Student: The site on putidaredoxin mixes acidic and amide side chains with greasy ones, many of them on loops. How can a nanobody cover the greasy parts without leaving polar groups stripped of water and short of partners?

The target sequence is MGMNTYKIHVTNPDGTRTSLDALEGWQVMEILRDYGLPVKAECGGACCCATCHVYVDADWLDKLPPIGDEEECMLDSALAPKANSRLSCQIVMTPELDGLSLTIAPNGV

The starting nanobody is QVQLQESGGGLVQAGGSLRLSCAASGTLSGNYLVGWYRQAPGKEREFVATILSNGFIYYADSVKGRFTISRDNAKNTVYLQMNSLKPEDTAVYYCAVVFLLNLPRGRYDEYWGQGTQVTVSS

Here is the predicted structure of the unmutated complex.
């Protein structure tokens, strides 16, 4: 019995694009780090820093869980925040997010 | 090599509670996830809840507020407290551990328990 895998489409800071296999139940931050993408994630996904910052493509924003107060507060300290900013440690891979498209935001890496 | 043993399943009336346990026989170290999944007859396996090695916890919407995942590191055991049970929670519940190896991208090891039956009668 194996885990289902899904796809995440990632644009790196240098503009290159990569499609990743994503495990159901993982934080998106951990998937990005597993592939060696430039996500600093200083707090290790504890939502106490903004270094796992990503921009979520417009087609996908409405499919994510609502942004929580803790995440919104941490994003106030993020580099280059935008309306589509999210912390990737707060996004968990699910079947509904198969094909999720996002861009790694500046995070000091 | 990790072996997983689920326990705590059984028959319970709607509104009742059960606590599932997933005991791991080996060391859980490094970057890993422990999760509960369930499969009802004739349906696809469905995500229930996860706890990551960093402490992050995530629940499926269908169980949020009713189920609680927790971990006892001294016993290498993960629990699923299931409250306010409904007939639609009837399924075989599986525990799984996934280790992310941080080596060639996309590599992981996964280990599954045998499953424990939960039946909720109306």
């Amino acid at each position: 019995m194996g885990m289902n895998t899904y796809k995440i489409h990632v644009t790196n800071p240098d503009g290159t694009r990569t499609s990743l296999d994503a495990l159901e139940g993982w934080q998106v931050m951990e998937i990005l780090r597993d592939y060696g993408l430039p996500v600093k994630a200083e707090c290790g996904g504890a939502c106490c820093c903004a270094t796992c910052h990503v921009y979520v493509d417009a087609d996908w924003l409405d499919k994510l869980p609502p942004i929580g107060d803790e995440e919104e507060c941490m994003l106030d300290s993020a580099l280059a925040p935008k309306a589509n900013s999210r912390l990737s440690c707060q996004i968990v891979m699910t079947p509904e997010l198969d094909g999720l498209s996002l861009t790694i935001a500046p995070n000091g890496v | 090599q990790v072996q997983l043993q689920e326990s705590g399943g059984g028959l319970v009336q709607a509104g009742g509670s059960l606590r599932l346990s997933c005991a791991a026989s080996g060391t859980l170290s490094g970057n890993y996830l422990v999760g509960w999944y369930r499969q009802a007859p004739g349906k696809e396996r469905e995500f229930v809840a996860t706890i990551l090695s960093n402490g992050f916890i995530y629940y499926a919407d269908s169980v949020k507020g009713r189920f609680t995942i927790s971990r006892d590191n001294a016993k290498n055991t993960v629990y699923l407290q299931m409250n306010s049970l409904k007939p639609e929670d009837t399924a075989v519940y599986y525990c799984a551990v996934v280790f992310l190896l941080n080596l060639p991208r996309g590599r992981y090891d996964e280990y599954w328990g045998q499953g424990t039956q939960v039946t909720v009668s109306s």

Tutor: Each mutant is compared with the parent, meaning the best design so far. All structures and outcomes here are computed predictions, with no experimental check. Numbering is sequential along each chain, not by an antibody scheme, and residues belong to the binder unless marked as the target's.

Student: What does N31→Y do in CDR1?

Tutor: The model cannot place the starting nanobody reliably, so N31 has no known partners. The mutant scores below the parent and is dropped. Its placement is also uncertain, leaving no structural explanation.

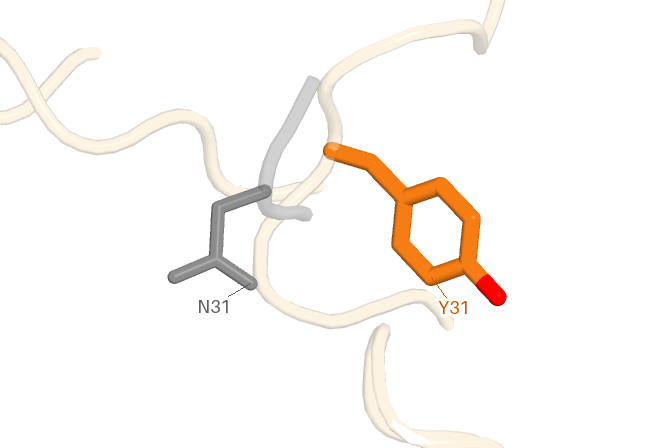
N31→Y, with the old binder laid onto the new pose, the old side chain gray and the new one orange; target residues, blue in close-ups, are too distant to draw. Dashes in these pictures mark polar contacts in a single prediction; the description keeps to bonds found in a majority of the models.

Student: And L33→I, in the same loop?

Tutor: L33 has no assignable contacts either. Predicted binding is reduced. Isoleucine moves the branch nearer the backbone, but without a trustworthy complex we cannot say whether that matters.

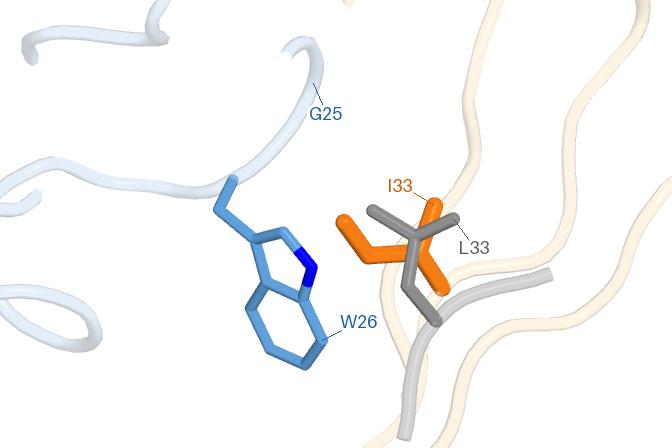
L33→I, with target G25 and W26.

Student: What about an aromatic ring, L33→F?

Tutor: This is predicted to be harmful. The binding mode stays unresolved, and so does the cause.

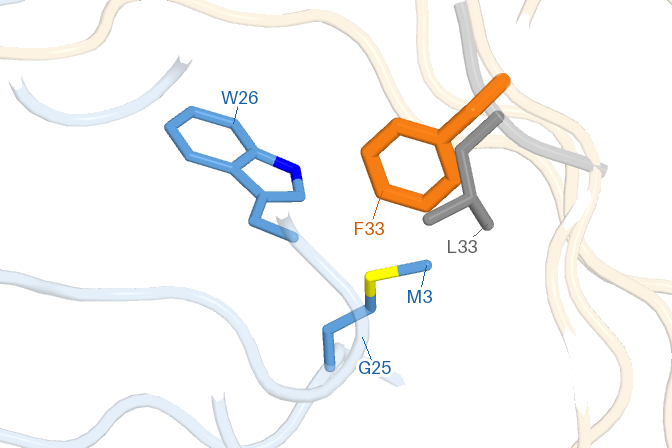
L33→F, with target M3, G25 and W26.

Student: And a polar ring, L33→H?

Tutor: That mutant is less likely to bind, by the model, and again has no reliable contacts to interpret. The starting design remains the parent.

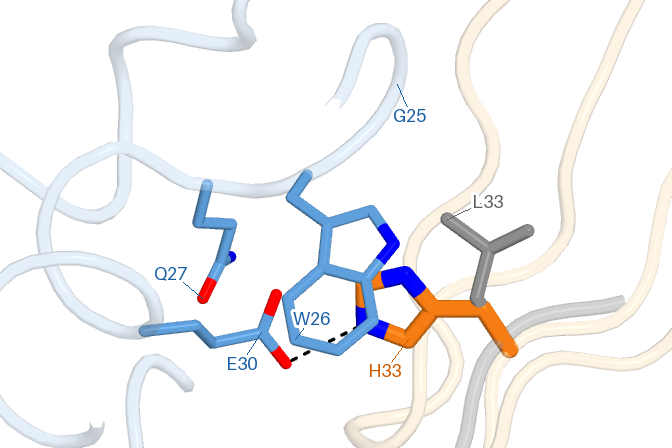
L33→H, with target G25, W26, Q27 and E30.

Student: What happens with L103→H in CDR3?

Tutor: The leucine's partners are unknown. Predicted binding is improved, and this mutant becomes the parent. The nanobody now has a definite position, with H103 grazing target D34 and Y35 on a helix. A ring that can donate hydrogen bonds plausibly suits an acid and a tyrosine, though such light contact explains little.

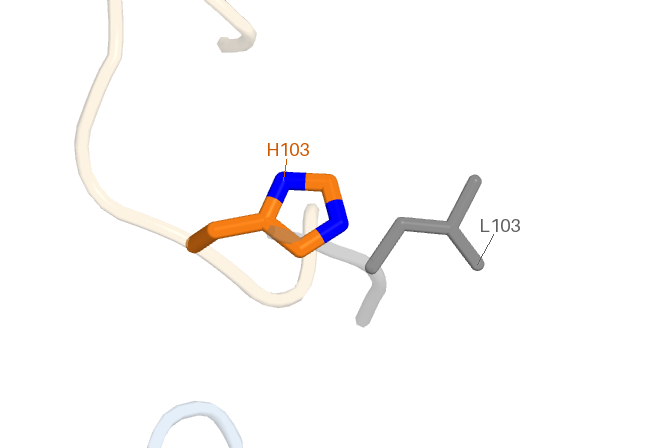
L103→H, with the old binder laid onto the new pose and no target residue near enough to draw.

Student: How does L52→Q in CDR2 fare?

Tutor: L52 rests against target Q27. The mutation is predicted to be advantageous and joins H103 in the parent. Q52 lies against target W26 and Q27 and hydrogen-bonds to both the side chain and backbone of the latter. Glutamine probably helps because it keeps the surface contact while pairing with polar groups that leucine cannot satisfy.

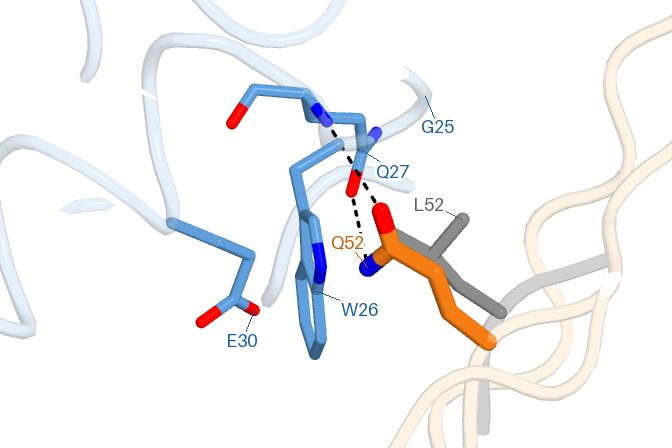
L52→Q, with target G25, W26, Q27 and E30.

Student: What about N31→G, N54→G and F56→L together?

Tutor: N31 touches target W26 and hydrogen-bonds to target E30. N54 hydrogen-bonds to the target's Q27, E30 and G44 backbone, while F56 covers target Q27 and V92. The mutant scores far below the parent, and the model no longer settles on a complex. Losing two amides and a ring, with glycines loosening the loops, could explain it, but no single mutation can be blamed.

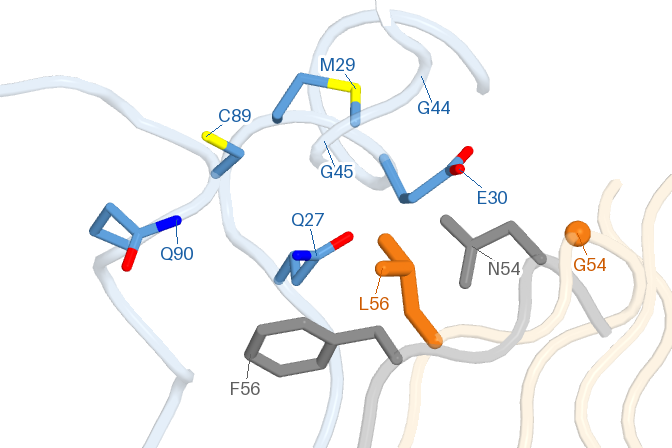
F56→L and N54→G, with target residues including Q27, E30 and G44.

Student: And L33→K?

Tutor: In this parent, L33 sits against target W26. Lysine is predicted to be severely damaging, and the placement becomes unreliable. Burying a charge beside the tryptophan may be costly, though there are no contacts to confirm that.

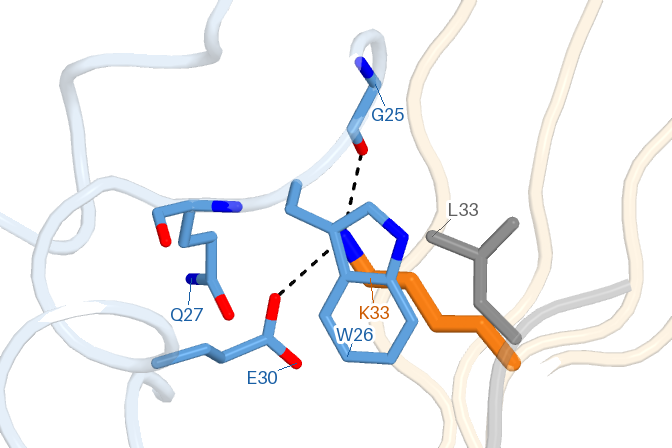
L33→K, with target G25, W26, Q27 and E30.

Student: What does F56→I do?

Tutor: The F56 ring spans target Q27 and V92. Predicted binding is reduced. I56 only brushes target Q27, G44 and G45. Nearby, Q52 loses its packing and backbone hydrogen bond with target Q27, and N54 its bond to target E30. A shorter, branched side chain seems unable to fill the ring's place, which may unsettle its neighbours.

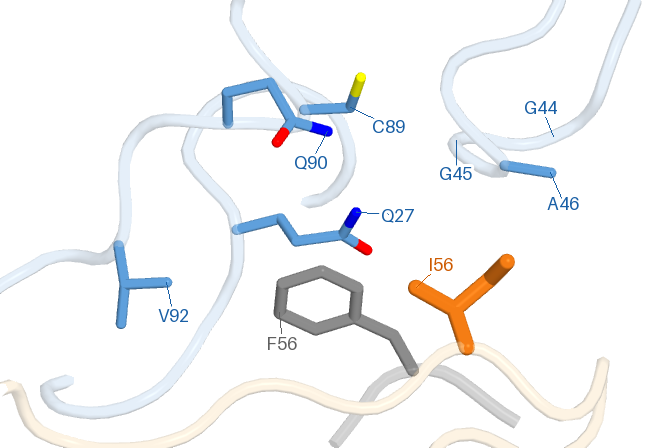
F56→I, with target residues including Q27, G44, G45 and V92.

Student: How about Q52→Y, H103→L and P104→R?

Tutor: Q52 contacts target W26 and hydrogen-bonds to target Q27. H103 lightly meets target D34 and Y35, and P104 skims that same tyrosine. By the model, this mutant is much less likely to bind, and no dependable arrangement emerges. Trading the glutamine's amide for a bulky ring is one plausible cause, but the three effects cannot be separated.

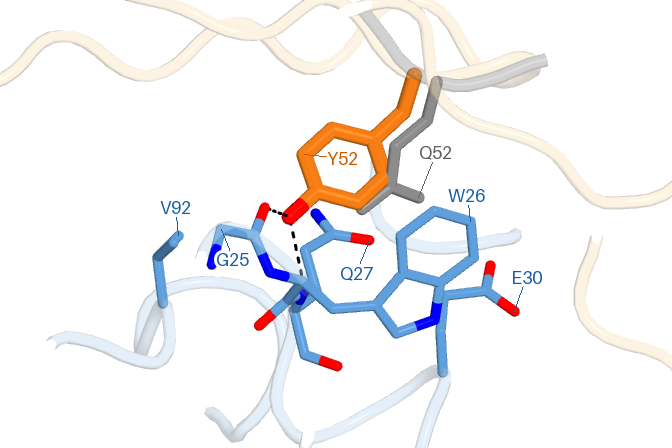
Q52→Y, with target G25, W26, Q27, E30 and V92.

Student: What about N102→D in CDR3?

Tutor: N102 hydrogen-bonds through its backbone to target D34. The mutation is predicted to be tolerated, scoring about level with the parent, and is not kept. D102 has no persistent target contact, while L33 gains one with target G25. The two acids may avoid each other, apparently at little net cost.

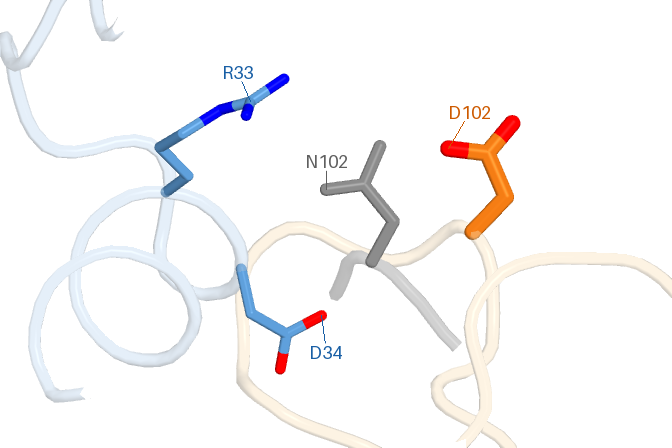
N102→D, with target R33 and D34.

Student: And F56→M?

Tutor: This again replaces the ring lying on target Q27 and V92. The mutant scores below the parent. M56 keeps target Q27 but misses target V92, and N54 loses its bond to target E30, although L100 gains contact with that glutamate. A flexible hydrophobic chain appears to be a poor substitute for a broad, flat face.

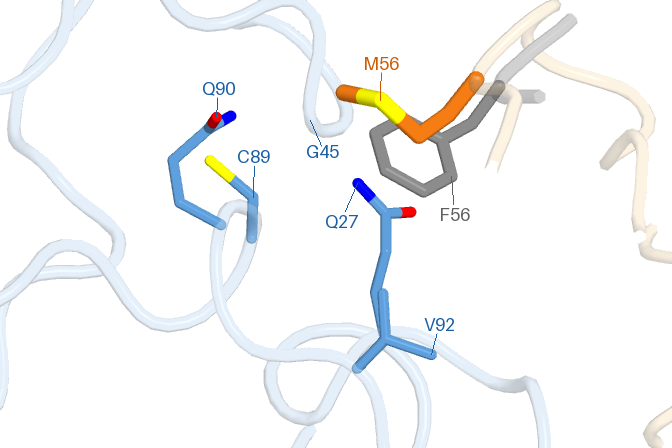
F56→M, with target Q27, G45, C89, Q90 and V92.

Student: What comes of Q52→L, N102→G and H103→L?

Tutor: Q52 hydrogen-bonds to target Q27, the N102 backbone bonds to target D34, and H103 grazes target D34 and Y35. The combination is predicted to be harmful. L52 still lies against target W26 and Q27, but without hydrogen bonds. G102 keeps the backbone bond, L103 finds no lasting partner, and R105 gains contact with target Y35. Undoing both earlier gains is the likely cause, though glycine's share is unknown.

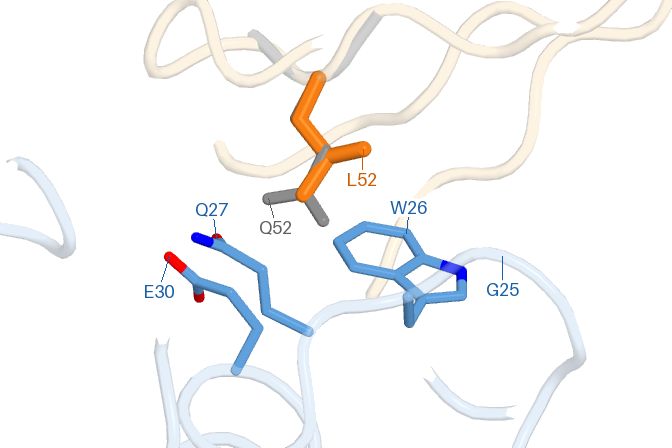
Q52→L, with target G25, W26, Q27 and E30.

Student: And Y58→I, L100→I and L101→V?

Tutor: Y58 in CDR2 leans on target V92. In CDR3, L100 nestles against target W26 and D34, and L101 just reaches that aspartate. Predicted binding is sharply reduced, with no reliable complex left. All three replacements branch next to the backbone and may fit this surface poorly, but their individual effects are unresolved.

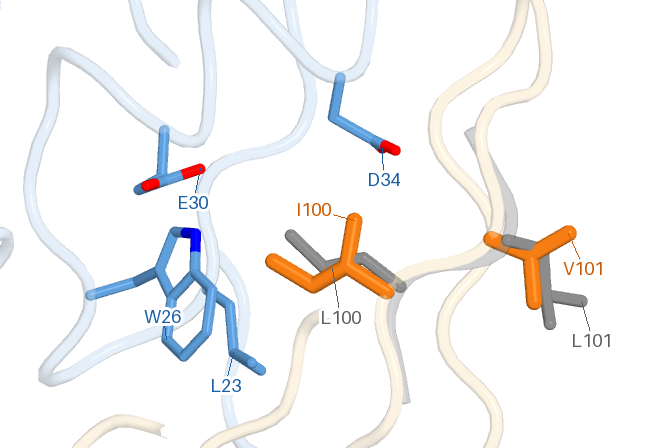
L100→I and L101→V, with target L23, W26, E30 and D34.

Student: How does F56→Y compare?

Tutor: F56 has target Q27 and V92 as partners. Predicted binding is essentially unchanged, so the parent keeps phenylalanine. Y56 holds both contacts, and Y58 adds one with target T94. Set beside isoleucine and methionine, this suggests that the aromatic ring is what counts and the hydroxyl is harmless.

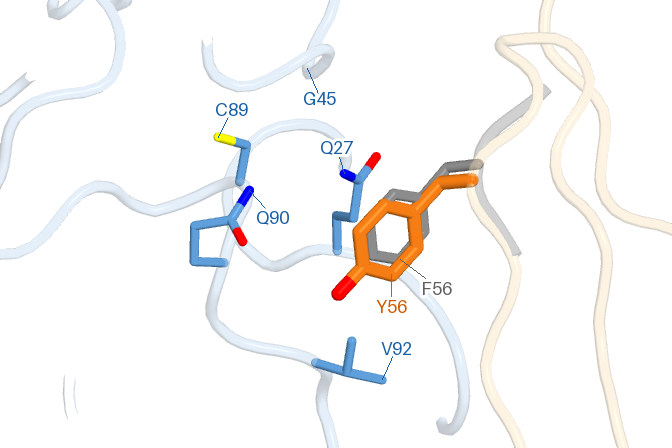
F56→Y, with target Q27, G45, C89, Q90 and V92.

Student: What about L33→N, L101→R and P104→A?

Tutor: L33 sits against target W26, while L101 and P104 make glancing contact with target D34 and Y35, respectively. This mutant is far more likely to bind, by the model, and becomes the parent.

N33 still meets target W26. R101 hydrogen-bonds through its backbone to target D34, despite lying near the like-charged target R33, and A104 has no consistent contact. Q52 and L100 now press against target E30, and Y58 against target G25. However, Q52 leaves target W26, and N31 and N54 lose their bonds to target E30, so those bonds look dispensable.

Removing proline may let CDR3 settle differently, arginine may suit the largely acidic surroundings, and a small amide may fit better beside the tryptophan. No mutant isolates these changes, so the credit belongs to the set.

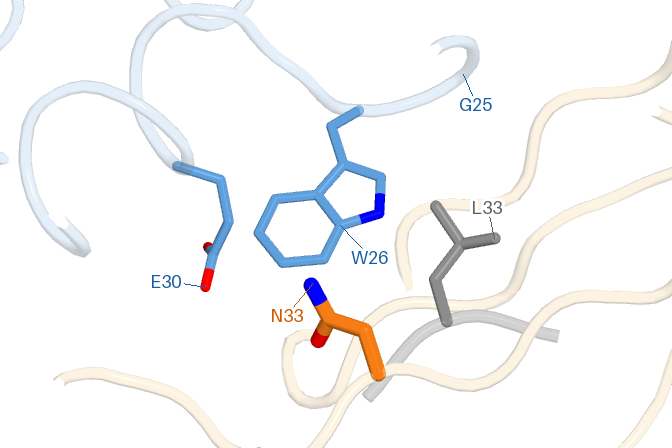
L33→N, with target G25, W26 and E30.

Student: And E110→D in CDR3?

Tutor: E110 lies along target M3 and hydrogen-bonds to its backbone. The mutation is predicted to be damaging. D110 has no stable contact, V98 loses target W26, and L100 shifts from target E30 to target L23 and I31. N33 gains a bond to target E30 and R101 moves clear of target R33, but these evidently do not compensate. Aspartate keeps the charge yet is one carbon shorter, so reach is the likely problem.

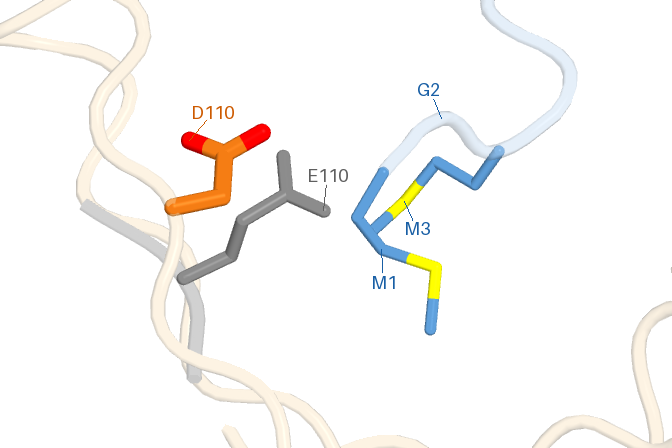
E110→D, with target M1, G2 and M3.

Student: Which design comes out best overall?

Tutor: The one carrying L33→N, L52→Q, L101→R, L103→H and P104→A. It scores far above the start, and its interface is confidently predicted.

Its sequence is QVQLQESGGGLVQAGGSLRLSCAASGTLSGNYNVGWYRQAPGKEREFVATIQSNGFIYYADSVKGRFTISRDNAKNTVYLQMNSLKPEDTAVYYCAVVFLRNHARGRYDEYWGQGTQVTVSS

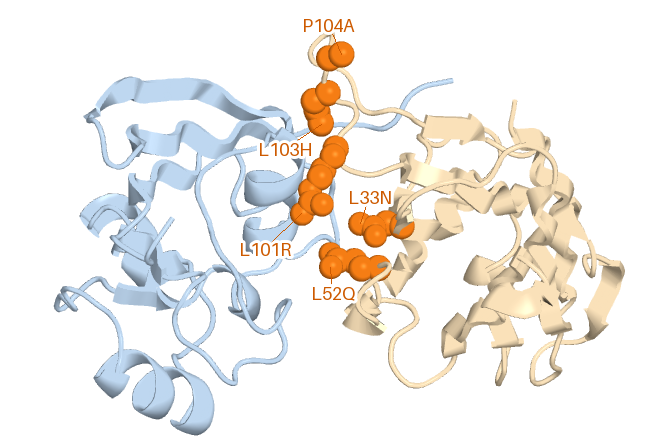
The whole final complex, with the target pale blue, the binder pale orange and the side chains that differ from the start as orange spheres.

Student: So what does this target want from a binder?

Tutor: In CDR2, the predictions favor amides backed by rings. Q52 and N54 hydrogen-bond to target Q27, while phenylalanine or tyrosine at 56 joins Y58 over target V92. Target W26 is covered by N33, V98, L100 and Y108.

At the target's helix, they favor histidine at 103, which in the final design rests on target D34 and Y35 and hydrogen-bonds to the aspartate. Position 102 tolerates aspartate, and N33, R101 and A104 are supported only as a group.

The target's M1 to M3 are held by E110, where glutamate's length seems to matter, along with framework residues Y37, R45, Y94 and W112, whose roles rest on modelled contacts alone.

The predictions argue against returning to leucine at 52 or 103, losing the ring at 56, shortening 110, or putting isoleucine, phenylalanine, histidine or especially lysine at 33. Glycines at 31 and 54, and branching next to the backbone at 58, 100 and 101, also deserve caution, though that evidence comes only from combined mutations.